The target is holo-[acyl-carrier-protein] synthase from Polaromonas sp.

Target sequence: MIYGVGTDICDVRRIRASLERHGERLAQKILSEAELATWKERSERWPDRGVRYLATRFSAKEAFSKAIGLGMRMPMTWRHCEISKAASGKPEIVLHGPLKDWFETRQLSVHVSVTDENEYAASFCVVEKNDF

Starting nanobody, numbered sequentially like the target: QVQLQESGGGLVQAGGSLRLSCAASGTDFRLDTMGWYRQAPGKEREFVATIFSSGSANYADSVKGRFTISRDNAKNTVYLQMNSLKPEDTAVYYCAVSDVLSGGERYWGQGTQVTVSS

The predicted pose of the binder on its target:
């Protein structure tokens, strides 16, 4: 059964401007440790791809927060909502800490799709409730 | 440092309207999620409304259809339009922000009193 859906469109130029103002601190506050390592590697090789990486993760995490209905209420936090890739290259959400506990206690599962084109990153998130 | 300043509270008769404002500083407002909470005497602070950076919003069931949250990114301001007010809406209304630069930490304003007389 569908628990919730969320979508988000993020203007990459907003992320670029914020990175220019705040530097790496912005990425450190949005990204998990694993995501931050990837962001640093991409930013060193291709600065524009680093900006896009951050924008896609911001978009995906906002779409997720909308889908679960918490917004930025606890236990929803940026660092605990990690966007990873499966071996197939499919994006997936890996939850950590209190957010993971909250999500699993409610017997929820999640699917995410992430894309970027031109000046925008877009994400779509579907959360299902499992009837065990 | 994050600062939130609420305004627009006051006394209004039941069925009336008020518009609350909250000016934010010390944040990258365009990336932040903003919200309104309220606390009546002797009760716990309760959720009223949230607005995401995208402009989409969520509401508590008790205010759906009567209250509207909005944001003006140019003015770093979030609003709460409250229509069809009831005596049970009487509370101190607090603005809140989930600040991206602090890792999603939530900050509060000082609050503004809304009193709805019967």
């Amino acid at each position: 059964m569908i628990y919730g859906v969320g979508t988000d469109i993020c203007d990459v130029r907003r992320i670029r401007a914020s990175l220019e103002r705040h530097g790496e601190r912005l990425a450190q506050k949005i990204l998990s440790e694993a995501e931050l390592a990837t962001w640093k590697e991409r930013s060193e090789r291709w600065p524009d791809r680093g900006v896009r990486y951050l924008a896609t993760r911001f978009s995906a995490k906002e779409a997720f927060s909308k889908a679960i209905g918490l917004g930025m209420r606890m236990p929803m936090t940026w660092r605990h909502c990690e966007i990873s890739k499966a071996a197939s290259g499919k994006p997936e959400i890996v939850l950590h800490g209190p957010l993971k506990d909250w999500f699993e206690t409610r017997q929820l599962s999640v699917h995410v799709s992430v894309t970027d084109e031109n000046e925008y990153a877009a994400s779509f998130c579907v959360v299902e409730k499992n009837d065990f | 440092q994050v600062q939130l300043q609420e305004s627009g509270g006051g006394l209004v008769q039941a069925g009336g309207s008020l518009r609350l404002s909250c000016a934010a500083s010390g944040t990258d407002f365009r990336l932040d999620t903003m919200g309104w909470y309220r606390q009546a005497p002797g009760k716990e602070r309760e959720f009223v409304a949230t607005i995401f950076s995208s402009g989409s919003a969520n509401y508590a069931d008790s205010v759906k259809g009567r209250f509207t949250i909005s944001r003006d990114n140019a003015k770093n301001t979030v609003y709460l339009q409250m229509n069809s007010l009831k005596p049970e809406d009487t509370a101190v209304y607090y603005c809140a922000v989930s600040d991206v630069l602090s890792g999603g930490e939530r900050y509060w304003g000082q609050g503004t009193q809304v009193t709805v007389s019967s």

All structures and binding outcomes here are computed predictions, not measurements.

## Step 1: L101K

The binder's L101, in CDR3, lies against target H22 and L26 and forms a backbone hydrogen bond with R25. Can lysine take its place?

Predicted binding is weaker, with no reliable pose, so the starting design remains the current lead. A positive charge probably suits neither the greasy L26 nor the nearby R25.

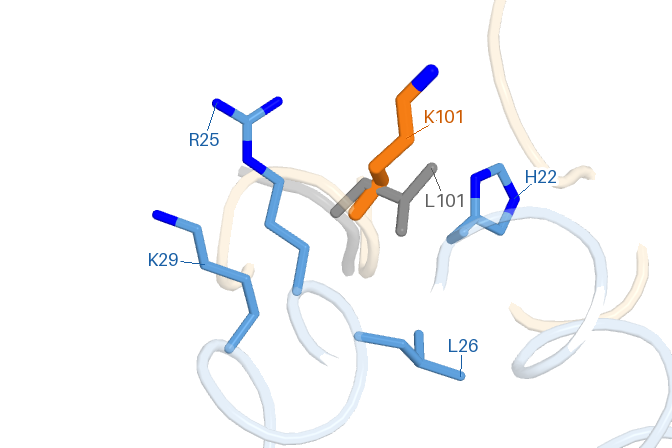
L101K beside target H22, R25, L26 and K29, with the old side chain gray, the new one orange and target residues blue. Only one of the repeated predictions is pictured each time, with dashes for its possible hydrogen bonds; the text counts only contacts that most of the models share.

## Step 2: D28E

In CDR1, D28 hydrogen-bonds to target S18 and forms a salt bridge with R21. What does a longer acid do?

Computed binding goes up, and D28E joins the current lead. E28 keeps both partners and adds a hydrogen bond to target H22, likely through its extra reach. Elsewhere, binder L31 gains target I15, while L101 loses its bond to R25.

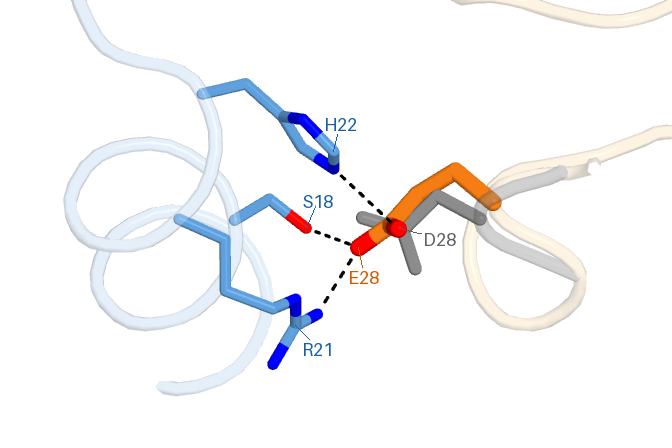
D28E with target S18, R21 and H22.

## Step 3: L31Y

CDR1's L31 nestles among target I15, L26 and F58. How does tyrosine fare there?

The variant ranks far worse and cannot be placed with confidence. This hydrophobic patch may lack room for a rigid ring with a polar tip.

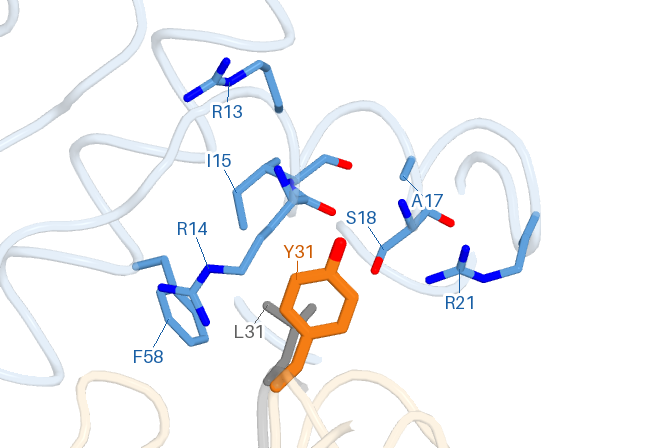
L31Y, overlaid on the earlier pose, near target R14, I15, S18 and F58.

## Step 4: E28P/S56G

E28 engages target S18, R21 and H22, while S56 in CDR2 hydrogen-bonds to target K66. What happens with proline and glycine?

Predicted binding is much weaker, and the pose is uncertain. Both mutations remove polar side chains and alter backbone flexibility, so either could be responsible.

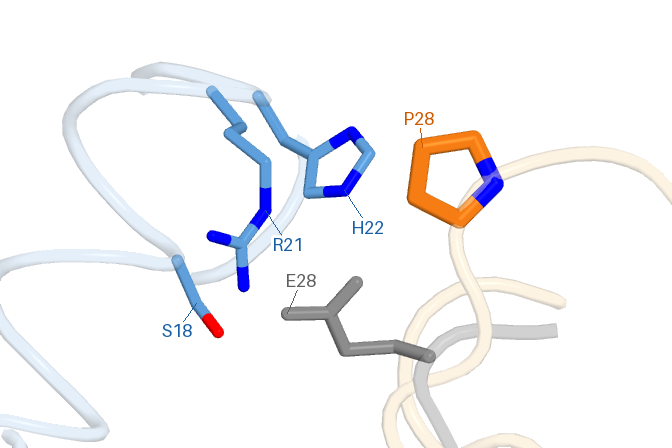
E28P, overlaid on the earlier pose, with target S18, R21 and H22.

## Step 5: F52K

The ring of F52, in CDR2, rests against target K66 and G71. Will lysine serve?

This mutation is predicted to be very harmful, and no dependable pose emerges. It probably sacrifices a flat packing surface while setting a positive charge beside K66.

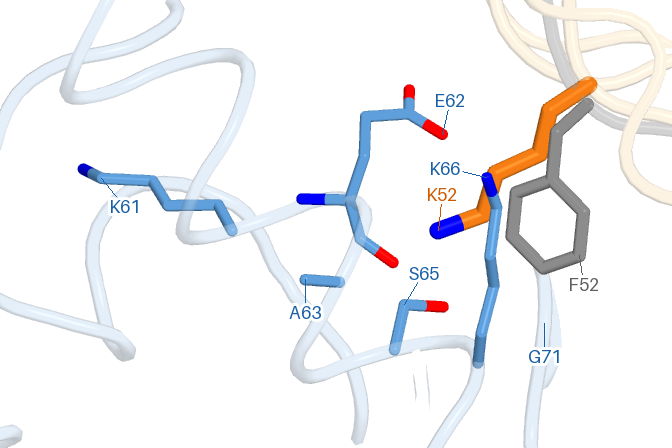
F52K, overlaid on the earlier pose, near target E62, S65, K66 and G71.

## Step 6: L101Q

In the current lead, L101 touches target H22 and L26. What about a neutral, polar glutamine?

Computed binding drops sharply, again without a trustworthy pose. Taken with lysine, this suggests that the site dislikes a polar tip, charged or not.

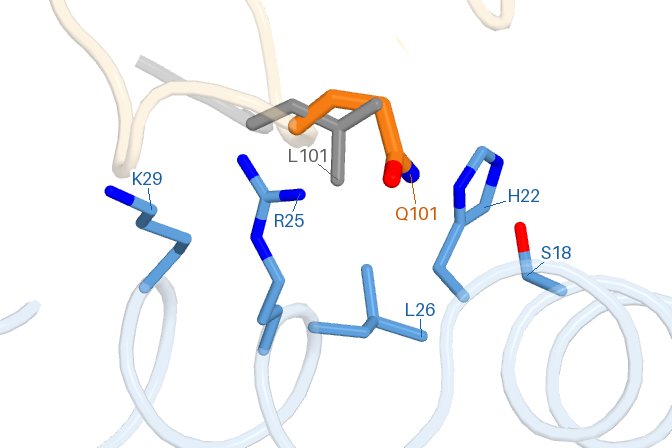
L101Q near target H22, R25, L26 and K29.

## Step 7: N58Y/S102W

Neither N58 in CDR2 nor S102 in CDR3 makes lasting contact with the target. What do two aromatic rings bring?

The pair ranks much worse, with no convincing placement. The contacts do not explain why, and the two effects cannot be separated.

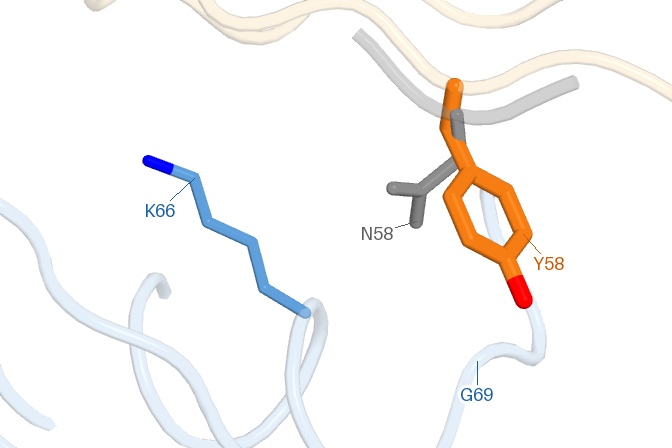
N58Y with target K66 and G69.

## Step 8: S98K

CDR3's small S98 sits against target M72. How does a long, charged lysine compare?

Predicted binding is far stronger, and S98K is carried forward. K98 lies along target M72 and W78 and hydrogen-bonds to the backbone of G71 and M76, although binder L101 loses touch with target L26. Lysine likely fits because its hydrocarbon stem covers nonpolar surface while its amine reaches backbone carbonyls.

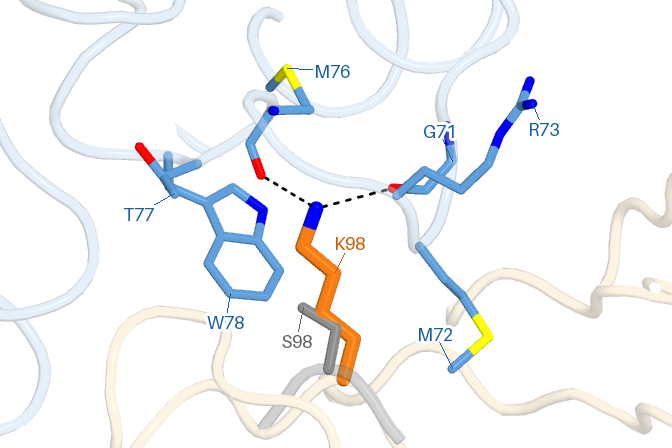
S98K among target G71, M72, M76 and W78.

## Step 9: G35E

G35, at the end of CDR1, only grazes target M72. What follows from giving it an acidic side chain?

The mutation is expected to reduce affinity greatly. E35 merely brushes target M72 and R73, forming no salt bridge. Other contacts shift both ways: binder S53 gains a bond to target E62, for instance, while K98 loses W78 and R106 loses M72. An unpaired charge may be disturbing the packing around M72.

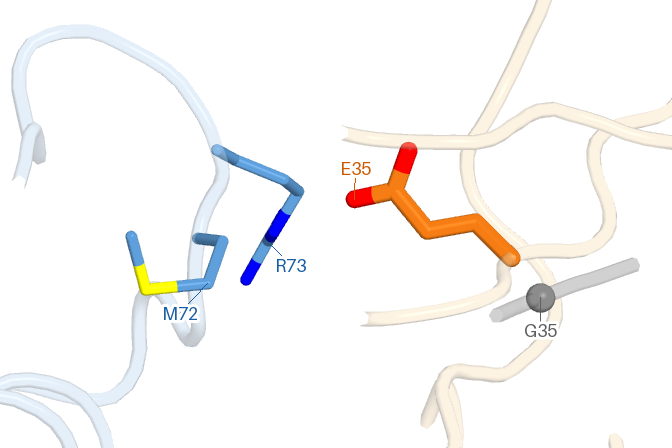
G35E with target M72 and R73.

## Step 10: D99W

D99 in CDR3 makes only glancing contact with target W78. How would a tryptophan do beside it?

Computed binding falls steeply, and the pose becomes unreliable. So faint a contact explains little, though the aspartate may help shape the loop.

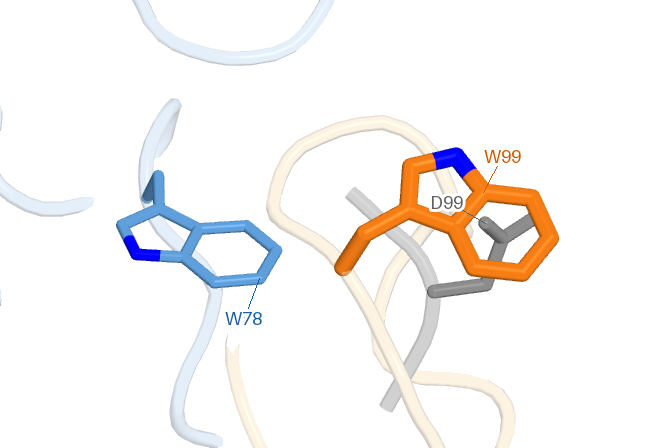
D99W, overlaid on the earlier pose, with target W78.

## Step 11: S54D/L101M

CDR2's S54 hydrogen-bonds to target D8 and K66, and L101 now touches only target H22. What do aspartate and methionine do together?

The pair is expected to enhance affinity, and both mutations enter the current lead. D54 forms a salt bridge with K66, though it also presses against the like-charged D8. M101 spreads across H22, R25 and L26, plausibly because it is flexible yet still nonpolar. Neither was tried alone, so the credit cannot be assigned.

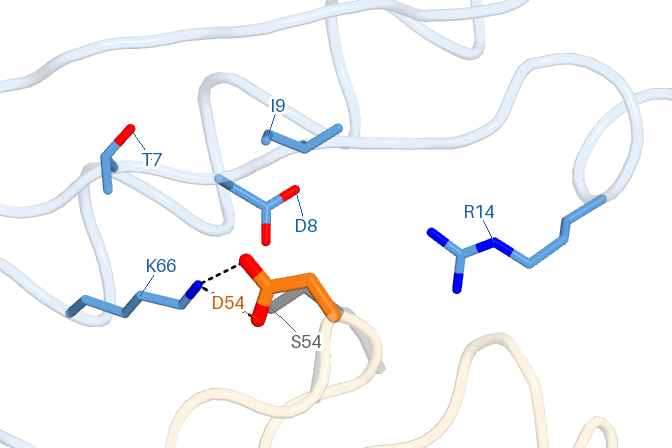
S54D near target D8, R14 and K66.

## Step 12: V100L

V100 in CDR3 fits among target L26, I30 and W78. Does one more carbon matter?

Predicted binding is about the same, so valine stays. L100 keeps I30 and W78 but trades L26 for F58, and binder L31 also loses target L26. The larger side chain seems to redistribute packing without improving it.

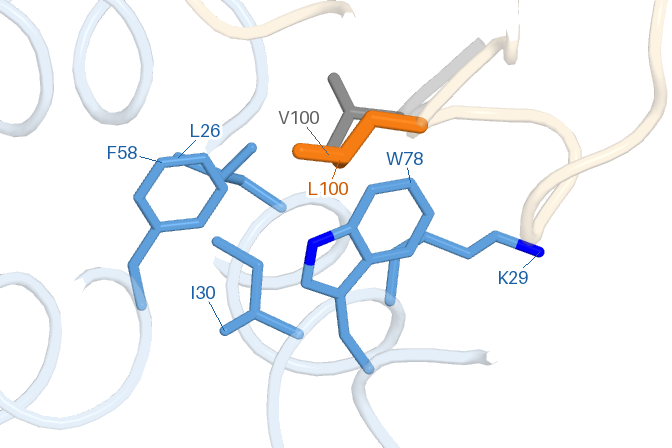
V100L among target L26, I30, F58 and W78.

## Step 13: L31N

L31 still contacts target I15, L26 and F58. Can asparagine, similar in size but polar, stand in?

It ranks worse. N31 instead hydrogen-bonds to target R14 and S18, while binder S53 loses its bond to R14 and V100 loses target L26. The new bonds apparently cannot repay the lost hydrophobic packing.

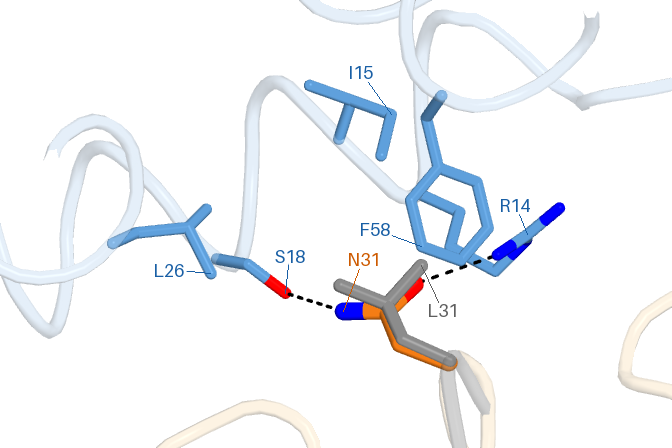
L31N with target R14, I15, S18, L26 and F58.

## Step 14: K98R

K98 runs along target M72 and W78 and bonds to the M76 backbone. What changes with arginine?

Computed binding holds level, and lysine is kept. R98 preserves the packing but swaps the backbone bond for a salt bridge with target E62 and a hydrogen bond to S65. A long stem with a positive tip appears to be the shared requirement.

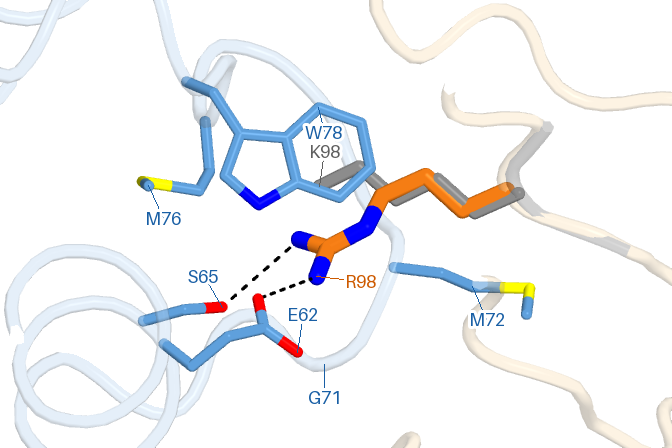
K98R near target E62, S65, M72, M76 and W78.

## Step 15: F52Y

F52 now leans on target K66 alone. What difference does a hydroxyl make?

The mutation is predicted to be harmless but no gain, and it is not adopted. Y52 makes the same contact, which suggests the ring is what counts.

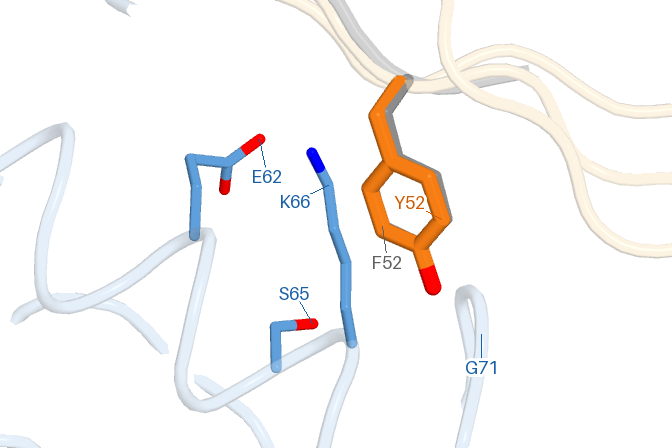
F52Y near target E62, S65, K66 and G71.

## Step 16: R30Y

R30 in CDR1 lies against target R14. How does tyrosine compare with this arginine?

The variant ranks about the same, leaving the current lead unchanged. Y30 also rests on R14, while binder S53 loses its backbone bond to that residue. Contact here seems not to depend on charge.

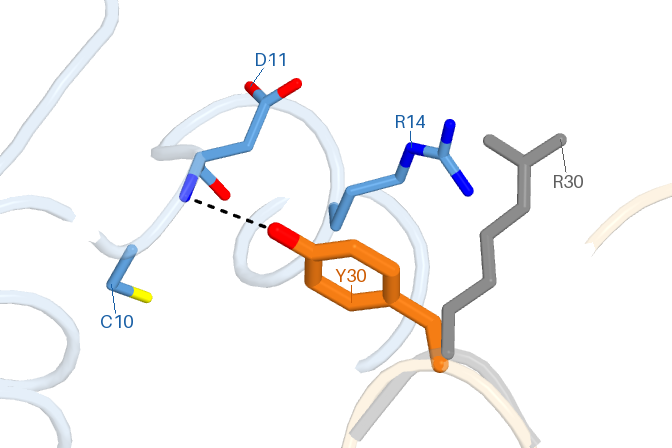
R30Y with target C10, D11 and R14.

## The final design and what the target favors

The best design carries D28E/S54D/S98K/L101M. It ranks far better than the start, and its interface is predicted with confidence.

Final sequence: QVQLQESGGGLVQAGGSLRLSCAASGTEFRLDTMGWYRQAPGKEREFVATIFSDGSANYADSVKGRFTISRDNAKNTVYLQMNSLKPEDTAVYYCAVKDVMSGGERYWGQGTQVTVSS

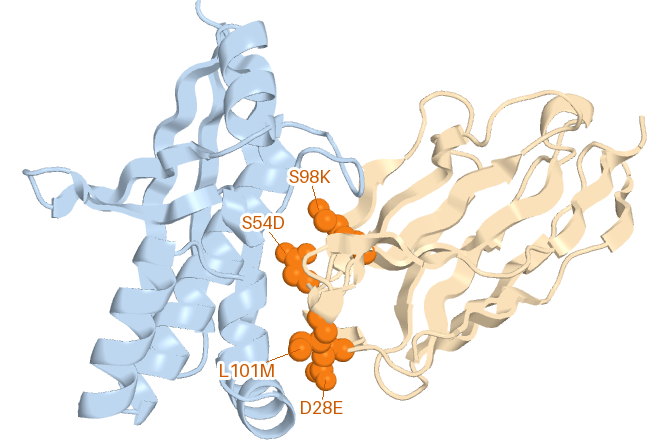
The final complex, with the target pale blue, the binder pale orange and the changed side chains as orange spheres.

The predictions favor a long, positive side chain at binder position 98, lying along target M72 and W78 with polar partners for its tip. They also favor nonpolar coverage of target I15, L26, I30 and F58, using leucine at binder position 31 and valine or leucine at 100, with leucine or methionine alongside at 101.

Around that core, glutamate at binder position 28 suits target S18, R21 and H22. Target K66 is best met by an aromatic ring at 52, supported by polar residues at 54 and 56, though aspartate at 54 was only tested together with methionine at 101. Position 30 accepts arginine or tyrosine.

The predictions disfavor polar tips at binder positions 31 and 101, lysine at 52, glutamate at 35 and proline at 28 combined with glycine at 56. They also discourage adding large rings where there is little existing contact, as at 99 or at 58 and 102 together.